# Minibinder design against a bacterial MazG-like protein

The target was a bacterial NTP pyrophosphohydrolase MazG-like domain-containing protein.

Target sequence: MRLQTYQHWLVEYYKLRQWYDYTPFIRLNFLTEEVGELAQAVRAYEIGRDRADEPPLSQQTRLAHIQEEIGDVLNNLLILAEKYQLDLAVIMQENQRKLTQRLEGKA

Starting binder sequence: GEEEEEEEEREEIRREIREYLARIEAALQELLERSENGDMTEEEIRRAIKEIIADVAEIAELVSMLQ

The predicted pose of the binder on its target:
């Protein structure tokens, strides 16, 4: 699925759920919360459990949790990008070029 | 040997993930503070969001390498 097609669907979904019209401050707070959950998922992957008093989960299950949290972070970012008229294709092309230059020249 | 080298590579990947996360968290804290103070322009928001999107894409790629 193309990212722009997903973003278009996501915007309509957020409008239907009445999540689209939050102020930038509120949306940034949601994004910050989701990044915190992603950080917790990464830490749990490193330790092998969420809490010391719980049985450990498999590494595959913990990787799946990280991927799920990445999706939640991306959803908030895609809404913000749409609201601020950021072109996702341009963003990804610029990042790809930056990464390619870093690989070729270590610069 | 080979098993030890693979674990060292995976540890390096995990370290890079943590570094990108720290960058994102710091960027978000700055944006929230500036937004609360009424000190944030749309252009500043656009720039920060663009950079955070790029950082999340890096994390996603690094996580895929752990599979």
């Amino acid at each position: 699925m193309r990212l722009q097609t997903y973003q278009h669907w996501l915007v309509e979904y957020y409008k239907l759920r009445q999540w689209y019209d939050y102020t930038p401050f509120i949306r940034l707070n949601f994004l910050t919360e989701e990044v915190g959950e992603l950080a917790q998922a990464v830490r749990a992957y490193e330790i092998g459990r969420d809490r010391a008093d719980e049985p450990p989960l498999s590494q595959q299950t913990r990787l799946a949790h990280i991927q799920e949290e990445i999706g939640d972070v991306l959803n908030n970012l895609l809404i913000l990008a749409e609201k601020y008229q950021l072109d996702l294709a341009v963003i990804m092309q610029e990042n790809q070029r930056k990464l390619t230059q870093r690989l070729e020249g270590k610069a | 040997g080979e098993e030890e080298e693979e674990e060292e590579e995976r540890e390096e990947i995990r370290r890079e993930i943590r570094e990108y996360l720290a960058r994102i968290e710091a960027a978000l804290q700055e944006l929230l503070e500036r937004s609360e103070n009424g000190d944030m322009t749309e252009e500043e928001i656009r720039r920060a969001i663009k950079e955070i999107i790029a950082d999340v894409a890096e994390i996603a790629e690094l996580v895929s390498m752990l599979q």

All structures and outcomes here were predicted computationally, and none was tested by experiment.

## Trial 1: L21M

Leu21, in the binder's first helix, packed against target Leu38, Ala39 and Val42. Against the parent sequence, here the starting binder, L21M was predicted to give a poorer binder. Methionine kept Leu38 and Ala39 but lost Val42, while elsewhere binder Arg14 gained packing on target Glu46 and binder Val63 lost target Ile70. Branched leucine probably filled this nonpolar patch better.

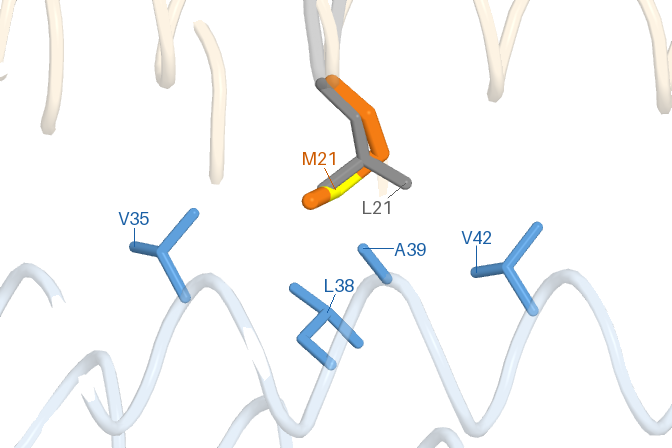
L21M beside target Val35, Leu38, Ala39 and Val42, with the old side chain gray, the new one orange and target residues blue. Throughout, dashed lines are the polar contacts of just the one model drawn; the text counts only contacts that most of the models share.

## Trial 2: L28F

Binder Leu28, further along the first helix, rested on target Leu31, Thr32 and Val35. The L28F variant came out as likely to bind far more loosely than the parent sequence. It could not be placed reliably on the target, perhaps because the rigid ring needed more room than leucine.

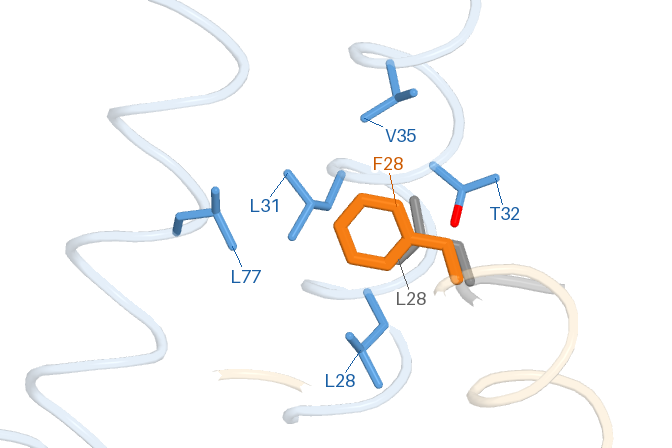
L28F with target Leu28, Leu31, Thr32, Val35 and Leu77.

## Trial 3: L31M/L66F

Binder Leu31 touched target Leu28, and binder Leu66, at the end of the second helix, touched target Tyr45 and Leu63. Swapping in L31M/L66F produced a weaker predicted binder. The binding arrangement became uncertain. Both replacements were hydrophobic, so shape may have been the problem, but neither could be blamed individually.

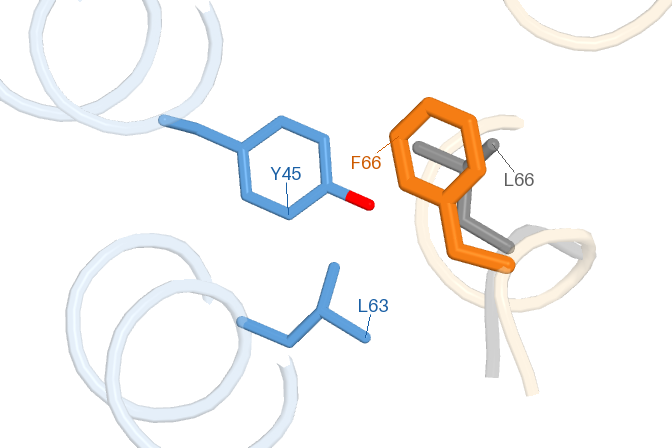
The L66F mutation with target Tyr45 and Leu63.

## Trial 4: L66K

L66K put a charged side chain where binder Leu66 met target Tyr45 and Leu63. With this mutation, predicted binding was severely compromised. No dependable complex emerged. Lysine's charge was probably costly to shield from water against these largely nonpolar neighbors.

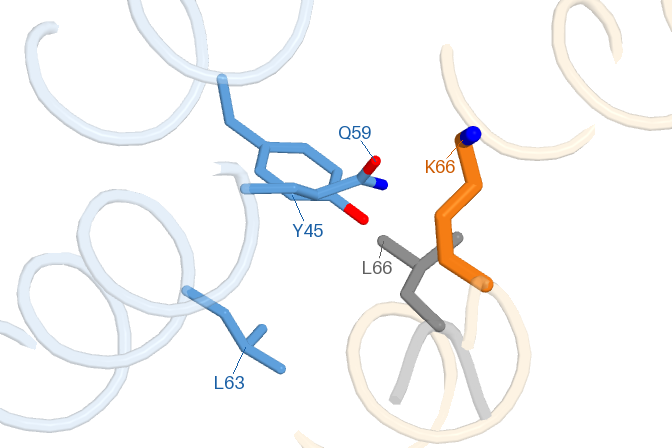
L66K with target Tyr45, Gln59 and Leu63.

## Trial 5: L28H/E58M

Binder Leu28 lay against target Leu31, Thr32 and Val35, while binder Glu58, in the second helix, leaned on target Leu99. Against the parent sequence, L28H/E58M was predicted to give a much poorer binder. Its position on the target was unresolved. Histidine, like phenylalanine, may have been an awkward ring for this site, though E58M could also have contributed.

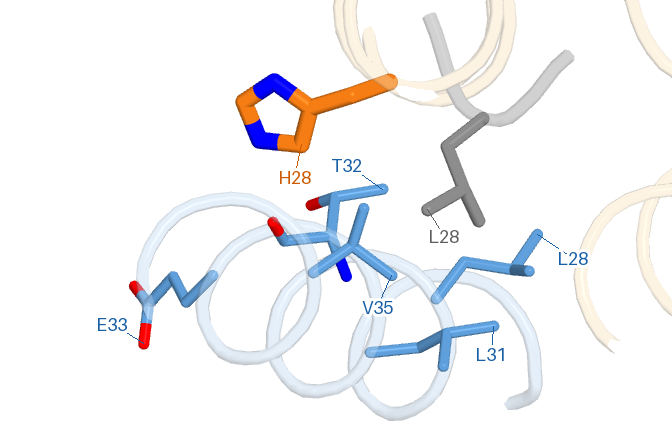
The L28H mutation with target Leu28, Leu31, Thr32, Glu33 and Val35.

## Trial 6: K50E

Binder Lys50, in the second helix, packed on target Ile91 and formed a salt bridge with target Glu94. K50E was predicted to bind much more loosely than the parent sequence. No trustworthy structure was obtained, but reversing the charge plausibly turned attraction to Glu94 into repulsion.

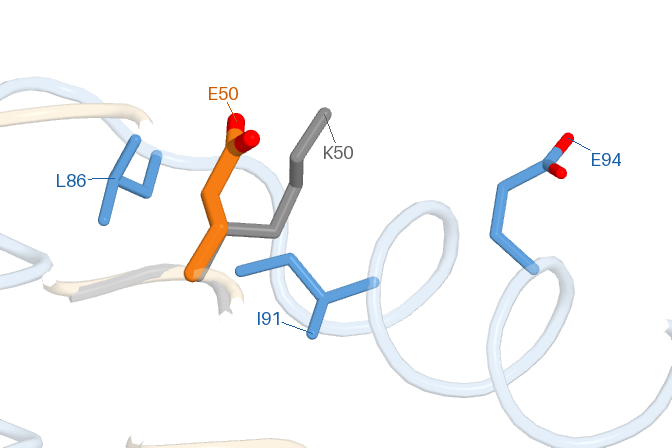
K50E with target Leu86, Ile91 and Glu94.

## Trial 7: Q29A

Gln29, in the binder's first helix, had no persistent contact with the target. Swapping in Q29A yielded a stronger predicted binder, which became the parent sequence. Alanine made no lasting contact either, and binder Glu58 lost its packing on target Leu99, so the contacts did not explain the gain. Alanine's strong helix preference may have steadied the binder.

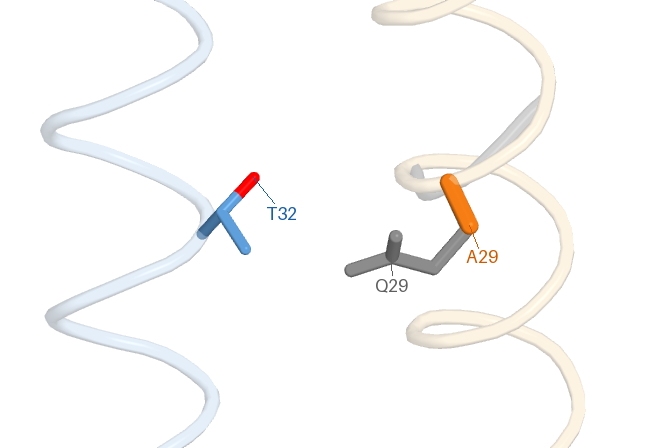
Q29A with target Thr32.

## Trial 8: R46W

Binder Arg46, early in the second helix, packed on target Tyr84 and Leu86 and hydrogen-bonded to the Tyr84 backbone. With R46W, modelled binding was badly impaired. The complex could not be modelled with confidence. A bulky, neutral indole was probably a poor substitute for a flexible chain with a charged tip.

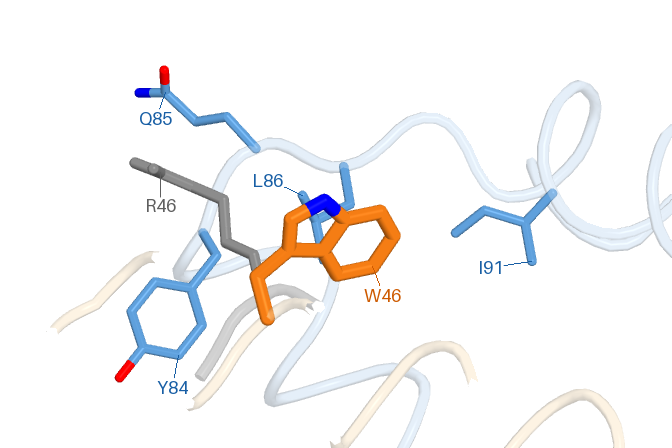
R46W with target Tyr84, Gln85, Leu86 and Ile91.

## Trial 9: E36Q

Binder Glu36, near the end of the first helix, lay on target Phe25. Against the parent sequence, E36Q was predicted to leave the binder poorer. Glutamine still touched Phe25, and binder Glu58 regained target Leu99. The contacts offered no explanation, although the lost negative charge may have mattered.

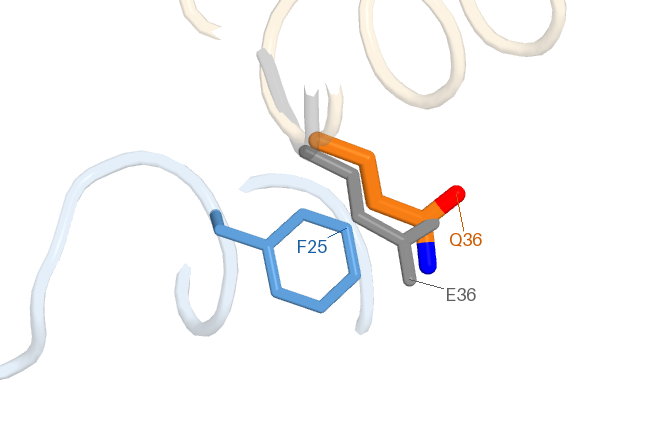
E36Q with target Phe25.

## Trial 10: E25Q/L28F

In the parent sequence, Glu25 of the first helix only grazed target Val35 and Ala39, while binder Leu28 packed on target Leu31 and Val35. The E25Q/L28F variant was expected to bind far more loosely. It had no well-defined placement. L28F had behaved this way alone and was the likely cause, leaving the effect of E25Q unclear.

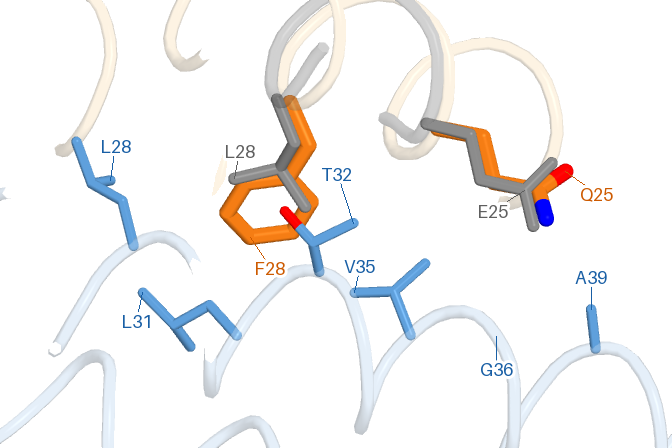
E25Q/L28F with target Leu28, Leu31, Thr32, Val35, Gly36 and Ala39.

## Trial 11: I24M

Binder Ile24, in the first helix, packed against target Val35. With I24M swapped in, predicted binding was about the same as for the parent sequence, which was retained. Methionine preserved the Val35 contact, suggesting that this position accepted more than one hydrophobic shape.

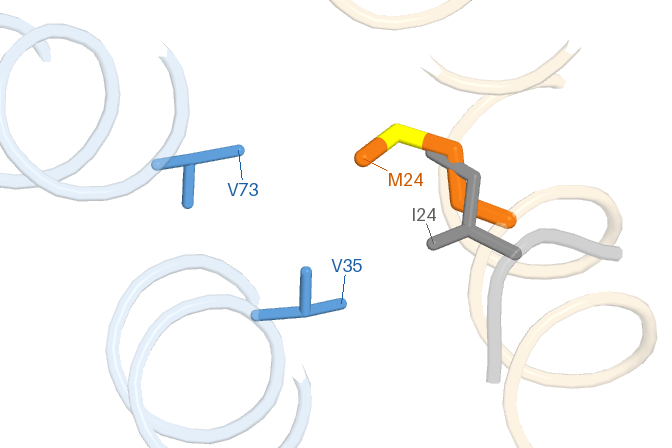
I24M with target Val35 and Val73.

## Trial 12: E25Q

E25Q alone removed the charge from binder Glu25, which brushed target Val35 and Ala39. Predicted binding improved, and this variant became the parent sequence. Gln25 packed against Val35, probably because a neutral amide sat more easily than a carboxylate beside nonpolar surface. This also supported L28F as the liability in trial 10.

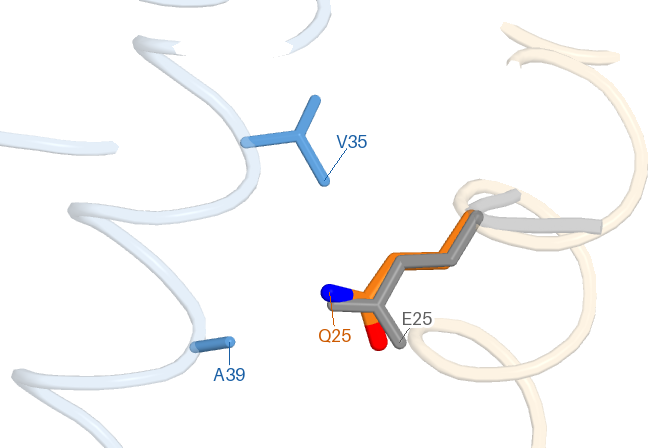
E25Q with target Val35 and Ala39.

## Trial 13: L21W

L21W introduced a large aromatic group where binder Leu21 covered target Leu38, Ala39 and Val42. Against the parent sequence, it was predicted to give a far poorer binder. No convincing bound structure was found. Together with L21M, this suggested that the patch favored leucine's size and shape over hydrophobicity alone.

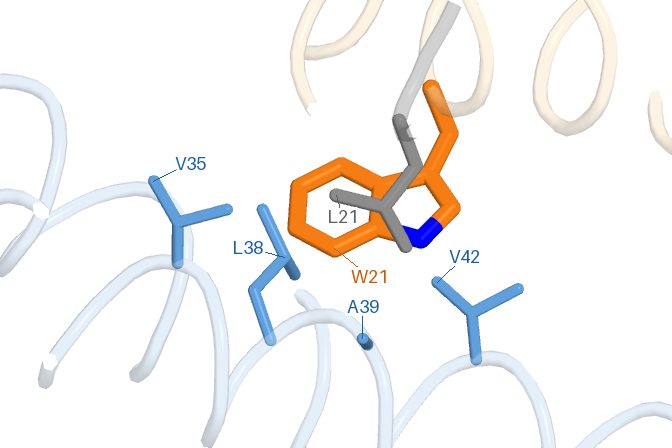
L21W with target Val35, Leu38, Ala39 and Val42.

## Trial 14: I24Q

I24Q placed a polar amide where binder Ile24 met target Val35. The variant was computed to bind much more loosely than the parent sequence. Its placement was unreliable. Since similarly sized methionine had been tolerated, polarity was the likely problem, even though glutamine had suited neighboring position 25.

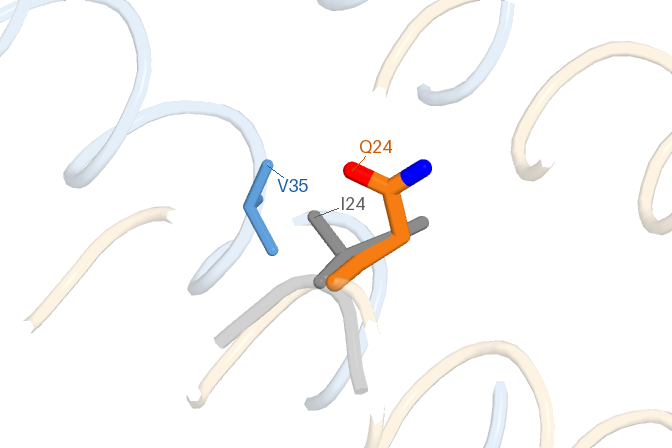
I24Q, laid onto the parent sequence's pose, with target Val35.

## Trial 15: V56Y

Binder Val56, midway along the second helix, sat against target Val73 and Leu77. Swapping in V56Y gave a much weaker predicted binder. Tyrosine kept both contacts, reached target Ile70 and Leu74, and hydrogen-bonded to the Ile70 backbone, while binder Leu28 picked up target Thr32. However, binder Arg14, Gln25 and Ile52 lost target Tyr45, Val35 and Leu77, respectively. The large ring probably made its local contacts at the expense of the fit of both helices.

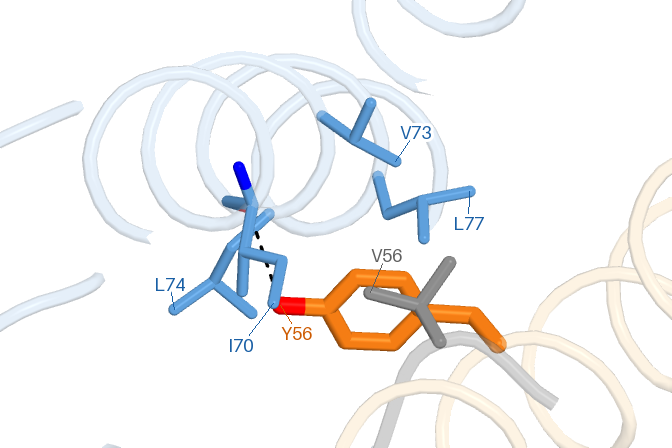
V56Y with target Ile70, Val73, Leu74 and Leu77.

## Trial 16: R46K/A54G

Binder Arg46 contacted target Tyr84 and Leu86, including the Tyr84 backbone, and binder Ala54, also in the second helix, touched target Asn95. With R46K/A54G, predicted binding improved, and both mutations were carried forward. Lysine kept the packing without the backbone hydrogen bond, and glycine made only marginal contact with Asn95. Elsewhere, binder Tyr20 gained a hydrogen bond to target Arg102, and binder Leu28 packed on target Thr32. The smaller residues may have let the helices settle better, but their separate contributions were unknown.

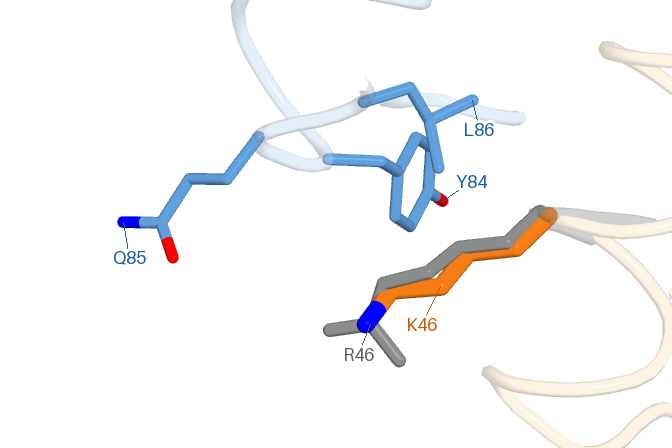
The R46K mutation with target Tyr84, Gln85 and Leu86.

## Overall best design

The best design carried E25Q/Q29A/R46K/A54G. It was predicted to bind far better than the starting binder, with a confidently modelled interface.

Final binder sequence: GEEEEEEEEREEIRREIREYLARIQAALAELLERSENGDMTEEEIKRAIKEIIGDVAEIAELVSMLQ

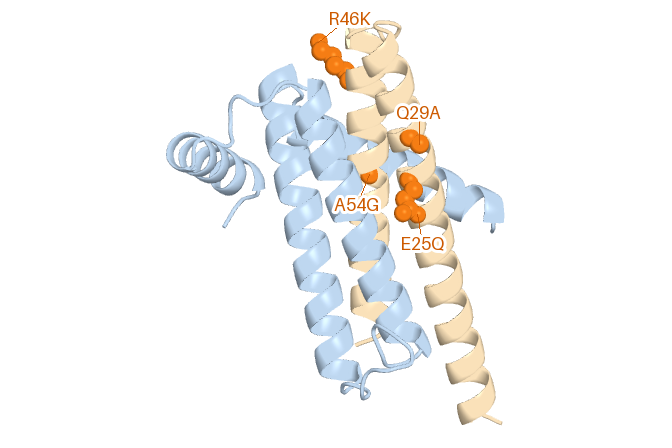
The final complex, with the target pale blue, the binder pale orange and side chains that differ from the start as orange spheres.

## What this target wants from a binder

The predictions favored medium-sized aliphatic side chains along the target's hydrophobic helical surface. On the binder's first helix, that meant leucine at 21 for target Leu38, Ala39 and Val42, leucine at 28 for target Leu31, Thr32 and Val35, and isoleucine or methionine at 24. On the second, compact valine suited position 56 and nonpolar leucine suited 66. Binder Leu32, Ile49, Ile52, Ile53, Ile59 and Val63 also supplied packing but were never varied.

Among the binder's other positions, the predictions favored neutral glutamine at 25, glutamate at 36 and alanine at the noncontacting position 29. Lysine at 46, against target Tyr84 and Leu86, was favored in combination with glycine at 54. Lysine was preferred to glutamate at 50, although the final model no longer showed its salt bridge to target Glu94.

The changes to avoid, according to the predictions, were large rings at binder positions 21, 28, 46 and 56, a polar group at 24, positive charge at 66 and negative charge at 50. Preserving the fit of both helices appeared to matter more than adding contacts at any one position.